# Shaping a minibinder against a nuclear transport factor 2 family protein

Target, a nuclear transport factor 2 family protein from Pseudomonadota (possibly a single domain): MGDDIQMIVQGEKDIAAAHLSLDLDVLNRLYHPDFIIAQPDGTFENKTDVLASYGSGERHWTLAEVDQLTVKVSGDSGVAFGRWRAIGINKELHFNYAAKFCSVWVKTNHGWQNFAYQSCEIPFE

Starting binder, 65 residues: MFDEFTPDMREGGDETVRRVAAELGVDAERLSERTRYRARRLVRQYLALGIPEASYERALRRLLR

Predicted complex (target, then binder):
Amino acid sequence: MGDDIQMIVQGEKDIAAAHLSLDLDVLNRLYHPDFIIAQPDGTFENKTDVLASYGSGERHWTLAEVDQLTVKVSGDSGVAFGRWRAIGINKELHFNYAAKFCSVWVKTNHGWQNFAYQSCEIPFE
Amino acid sequence: MFDEFTPDMREGGDETVRRVAAELGVDAERLSERTRYRARRLVRQYLALGIPEASYERALRRLLR
Repeated sequence: MGDDIQMIVQGEKDIAAAHLSLDLDVLNRLYHPDFIIAQPDGTFENKTDVLASYGSGERHWTLAEVDQLTVKVSGDSGVAFGRWRAIGINKELHFNYAAKFCSVWVKTNHGWQNFAYQSCEIPFE
Repeated sequence: MFDEFTPDMREGGDETVRRVAAELGVDAERLSERTRYRARRLVRQYLALGIPEASYERALRRLLR
């Protein structure tokens, strides 16, 4: 149980770091095949959508961090609450973004994988 | 003194809001504080989250109307 919590914590940090490197192999391993995200525009995106967005070459990050993590595990299911902060460029337009999030993780034969995600935007700090 | 926070540089979205407002015939300088905040937030979210340009421009046009 403590090891599972630490694996999810590390998974969240690895996803964040993969934004800086745009390491799609890391993201592909950490996202569950059935991953779903509820976006603030009211749409749902799946793993294919998210990987295509990262692979488009349109976004680059100079800050991509998670902190304030709280992780709870029950069997093969886990939830992580935390804070996401990002700074970067999208098609030459600068952005900053911060949110508090809830993500769902499931334990599979490939380890813990991110299964679902939703967030609420907060002021950037 | 250098001003790093001009409207077109502070949030990355001010120029986009002005462009869309102009296309709609809306005076961006007459937008309420609440509308400007919501418009900037909308553009910031779309830039950061990689939402397609057509989607966020459609949402922005609805907001500014």

The site spans target strands and loops, with nonpolar surface from P40, L93, F95 and Y97 and charges from D41, R59 and E121. The starting binder meets it mainly through helix 2. All structures and binding effects here are predicted by models, and none is an experimental finding.

Every mutation is in the binder, and each mutant is built from and compared with the current lead, the best design so far.

## Helix 2 and its neighbours

What does Y46→F do, given that this helix 2 tyrosine only grazes target N90? The mutant is expected to be a much weaker binder and cannot be placed reliably on the target. So faint a contact does not explain the cost of losing a hydroxyl.

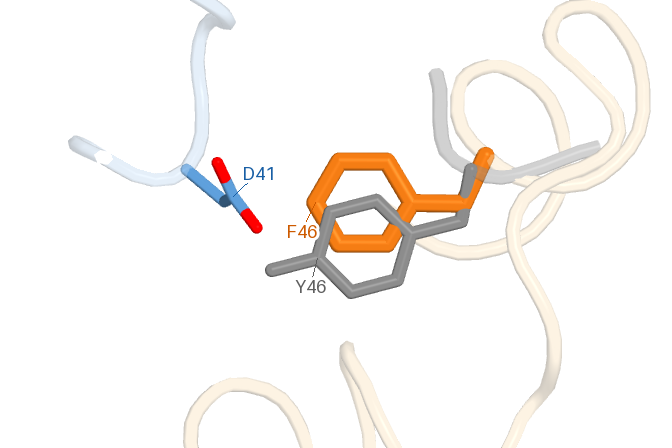
Y46→F overlaid on the earlier pose near target D41, with the old side chain gray, the new one orange and the target blue. Only one of the repeated predictions is pictured each time, with dashes for its possible hydrogen bonds; the discussion ignores those that don't recur across predictions.

What about Q45→R/L49→G/I51→R? Binder Q45 hydrogen-bonds to target E121, both it and L49 rest against target P40, L49 also meets target Y97, and loop residue I51 touches target D41. A much weaker binder is expected, with no dependable binding geometry. Glycine may sacrifice both packing and helix stability, though either arginine could share the blame.

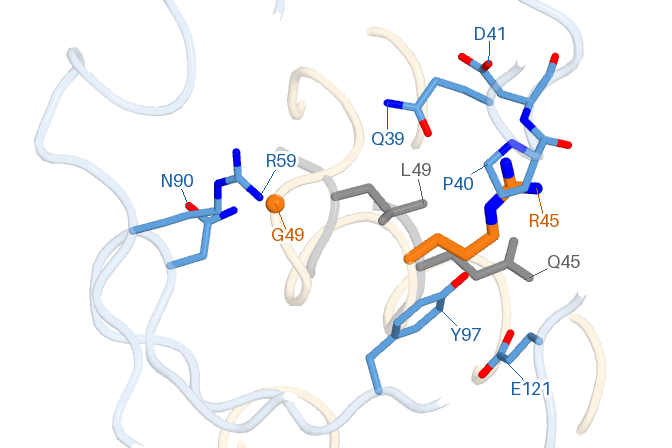
L49→G and Q45→R overlaid on the earlier pose, with target P40, Y97 and E121.

Does L49→F alone change the fit against target P40 and Y97? Predicted binding is about the same, so the starting design stays. The ring keeps both partners and adds target I37 and Q39, while binder E53 loses its salt bridge to target K91. Extra packing here apparently brings no net benefit.

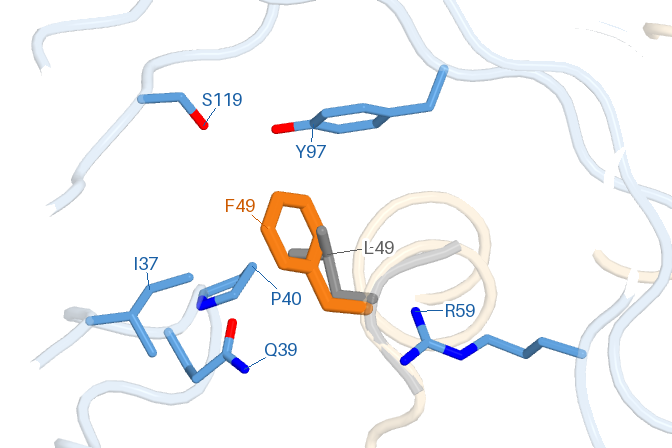
L49→F beside target I37, Q39, P40 and Y97.

How does G50→W fare in the loop after helix 2, where glycine brushes target S53 and R59? It is expected to be a weaker binder, and its placement is uncertain. The turn may need glycine's backbone freedom or lack room for an indole.

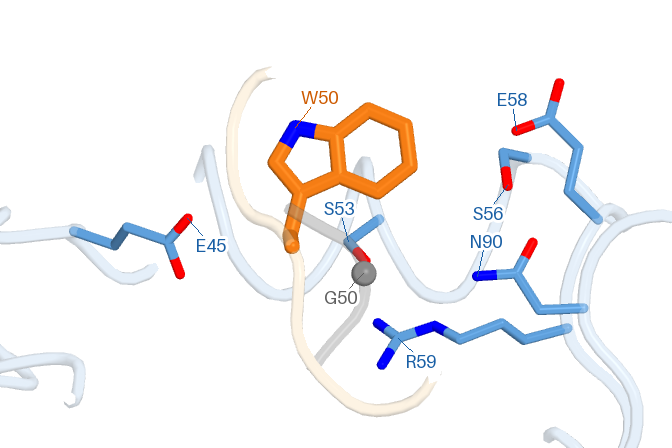
G50→W with target S53, S56, E58 and R59.

What follows from T16→D/L47→F/L49→F? In helix 1, T16 skims target L93. Binder L47 nestles among target N90, L93 and F95, and L49 covers target P40 and Y97. Expected binding is far weaker, with no convincing complex. Since L49→F alone is neutral, crowding at position 47 or charge at position 16 is a likelier cause.

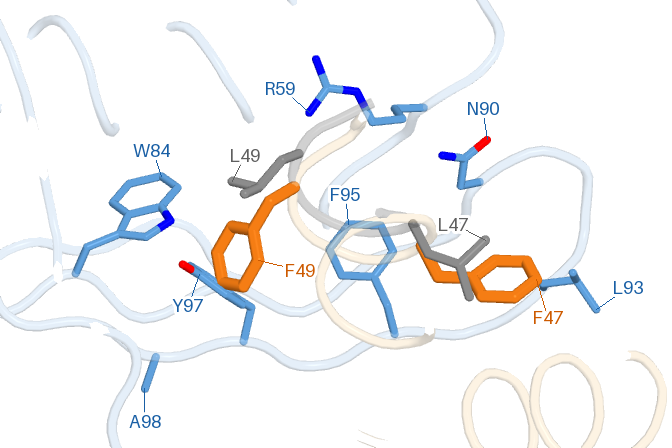
L47→F and L49→F overlaid on the earlier pose, with target N90, L93, F95 and Y97.

What if R41→E reverses the helix 2 charge that forms a salt bridge with target E121? The expectation is a much weaker binder, without a settled position. Two neighbouring carboxylates probably replace attraction with repulsion.

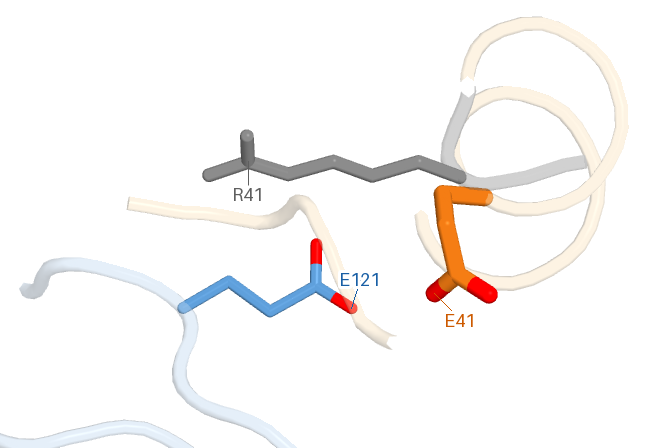
R41→E overlaid on the earlier pose, opposite target E121.

## Around target F95, N96 and Y97

How does M9→E/V43→Y/L49→V behave? Neither M9 in helix 1 nor V43 in helix 2 holds a lasting contact, while L49 lies on target P40 and Y97. This mutant is expected to be a much stronger binder and becomes the current lead.

Binder E9 now lies against target F95 and hydrogen-bonds to the target N96 backbone, while binder T6 engages target H94 and F95. Binder V49 keeps the leucine's partners and adds a backbone hydrogen bond to target R59, whereas Y43 only grazes target L93. The binder E53 salt bridge disappears. A second foothold along the target strand plausibly explains the gain, but no single mutation can claim it.

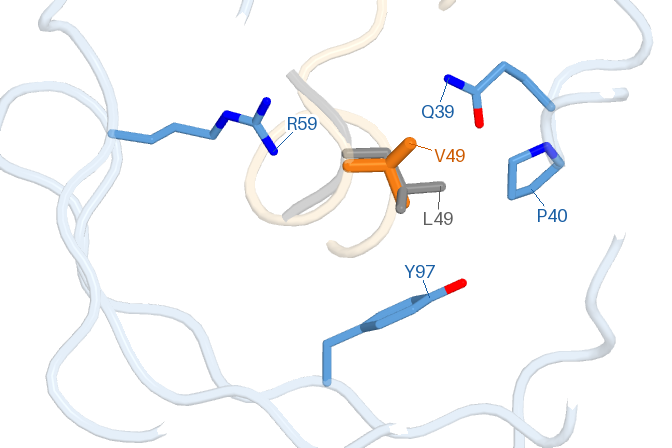
L49→V with target Q39, P40, R59 and Y97.

What comes of F2→L/Y46→H/A48→E? Near the binder's N terminus, F2 leans on target E125. Binder Y46 brushes target N90, and A48 in helix 2 sits against target F95 and Y97, its backbone bonded to target R59. A far weaker binder is expected, and no reliable arrangement emerges. Forcing a charge against those rings is a plausible cause, although losing Y46 is already costly in Y46→F.

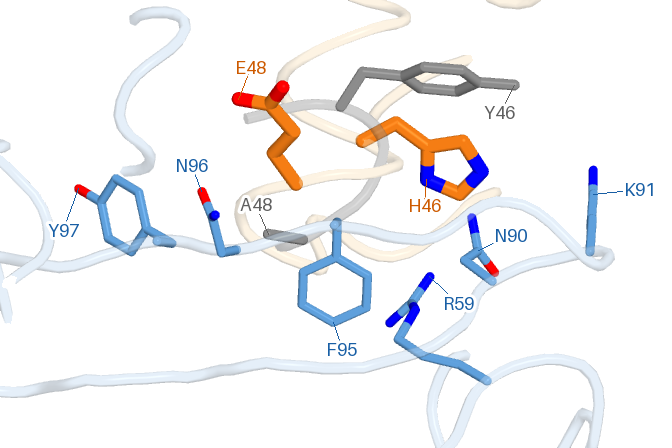
A48→E and Y46→H with target R59, N90, F95 and Y97.

And E9→R/R44→Y/A48→T? Binder E9 and helix 2 residue R44 both hydrogen-bond to the target N96 backbone, R44 also pairs with target E121, and A48 faces target F95 and Y97. The mutant is expected to bind much more weakly, with its contacts unresolved. Lost polar links and a bulkier, branched residue at position 48 could each contribute.

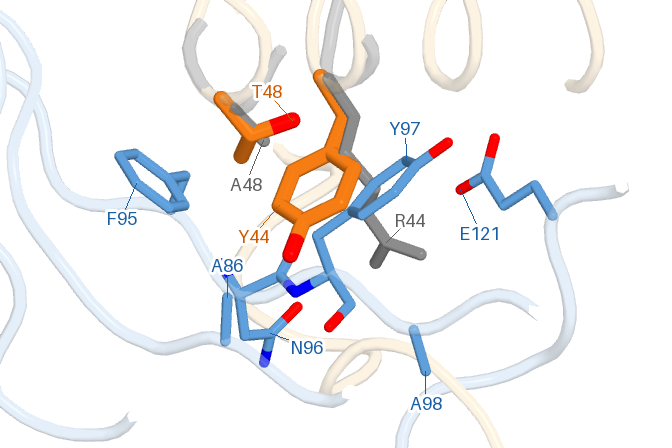
R44→Y and A48→T overlaid on the earlier pose, with target F95, N96, Y97 and E121.

## The binder's loops and the helices beside them

Where does F2→L/E9→R/I51→V take the design? Binder F2 touches target E125, E9 engages target F95 and N96, and I51 meets target Q39 and D41. It is expected to be a much weaker binder, lacking a trustworthy placement. The charge reversal at position 9 is a reasonable suspect, but is not isolated here.

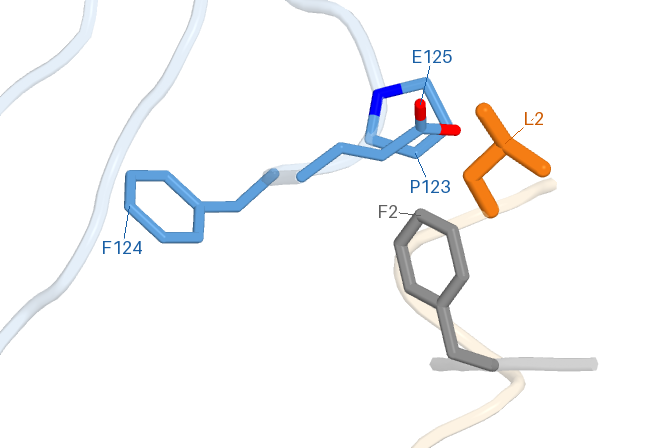
F2→L overlaid on the earlier pose, with target P123, F124 and E125.

What happens with F2→V/A48→S/G50→M, where F2 rests on target E125, A48 meets target F95 and Y97, and G50 skims target S53 and R59? Much weaker binding is expected. Binder V2 loses the contact, S48 keeps alanine's partners, and M50 settles against target S53 and R59. These contacts do not clearly explain so large a drop; a buried hydroxyl or strained turn might.

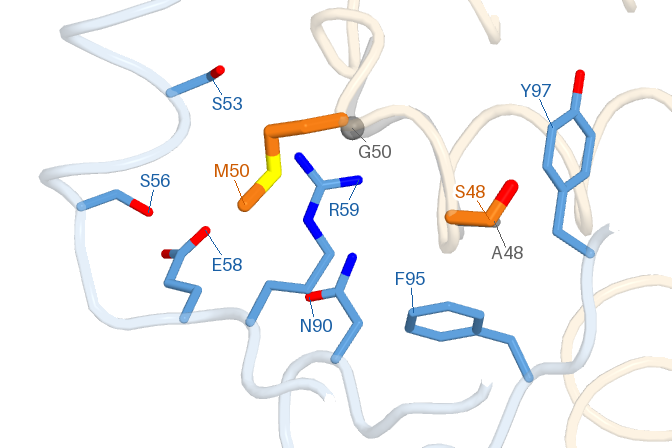
A48→S and G50→M with target S53, R59, F95 and Y97.

What does E53→R do in helix 3, where the current lead's glutamate has no persistent target partner? A stronger binder is expected, and the mutation is carried forward. The arginine has no steady partner either, but binder S55 now touches and hydrogen-bonds to target D41. The benefit may be indirect, through helix positioning or a better charge match to this acidic site.

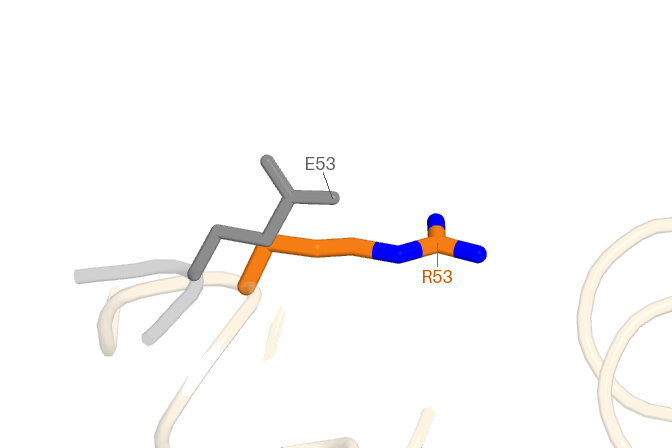
E53→R, with no target residue close enough to draw.

## Target E121 to E125 and the strand at N96

How does the design respond to R41→A, when the arginine engages both the side chain and backbone of target E121? The mutant is expected to be a weaker binder. Alanine scarcely reaches that glutamate, and the salt bridge and hydrogen bond vanish. Together with R41→E, this suggests that a long, positive side chain suits the position.

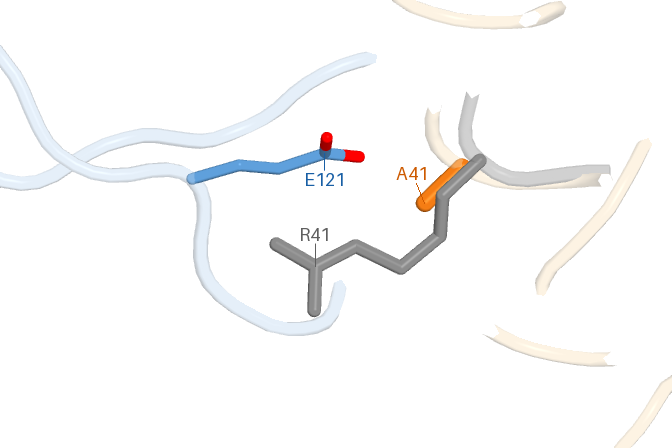
R41→A opposite target E121.

What of E4→V, in the N-terminal loop, whose backbone hydrogen-bonds here to target N96? This is expected to be a stronger binder and takes over as the current lead. Valine keeps that bond and adds a backbone-to-backbone one with target F124. Its branching may favor an extended chain, and removing a negative charge near target E125 may also help.

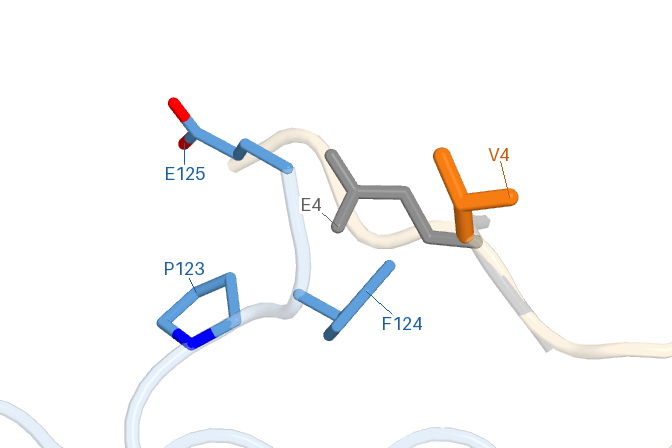
E4→V beside target P123, F124 and E125.

What does E9→K do on its own, at the contact with target F95 and N96? Binding is expected to be far weaker, with no well-defined complex. Lysine's side chain cannot accept a hydrogen bond from a backbone NH as glutamate's can, a likely explanation that also fits both E9→R mutants.

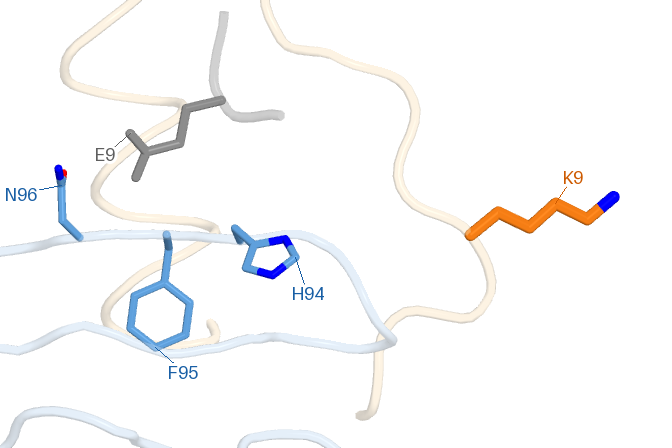
E9→K overlaid on the earlier pose, with target H94, F95 and N96.

How about M1→K/R44→Q/S55→P? Binder M1 has no regular partner, R44 links target N96, Y97 and E121, and S55 in helix 3 bonds to target D41. A much weaker binder is expected, and its position is unresolved. Glutamine cannot form the salt bridge, and proline lacks a hydroxyl and may distort the helix, but their effects cannot be separated.

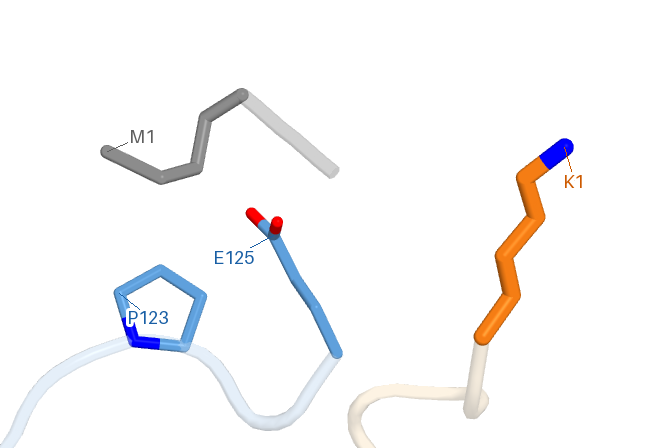
M1→K overlaid on the earlier pose, with target P123 and E125.

## The whole interface

The best design carries E4→V/M9→E/V43→Y/L49→V/E53→R and is expected to be a much stronger binder than the start, with a confidently modelled interface.

Its sequence: MFDVFTPDEREGGDETVRRVAAELGVDAERLSERTRYRARRLYRQYLAVGIPRASYERALRRLLR

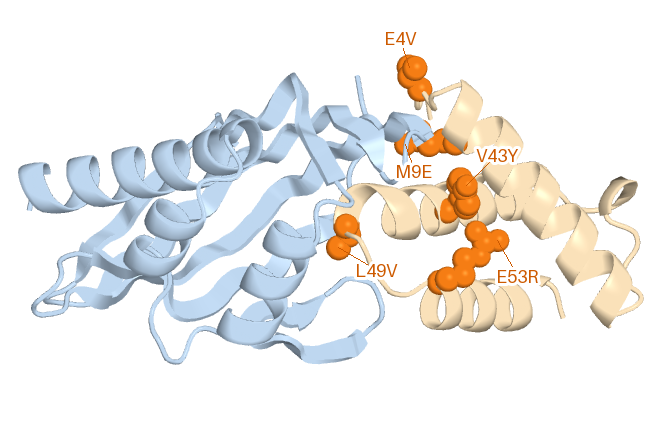
The final complex, with the target pale blue, the binder pale orange and side chains that differ from the start as orange spheres.

On binder helix 2, the predictions favor arginines at 41 and 44 facing target E121, and nonpolar residues at 47 to 49 covering target P40, L93, F95 and Y97. Position 49 accommodates leucine, phenylalanine or valine. L47 and the small A48 seem worth keeping, although the evidence for them, as for R44, comes from combined mutations.

Beyond that helix, the predictions favor glutamate at 9 for the target N96 backbone, valine at 4 beside target F124, and arginine over glutamate at 53. They argue against a positive charge at 9, an acidic or tiny residue at 41, bulk at 50, and replacing binder Y46, however slight its contact appears.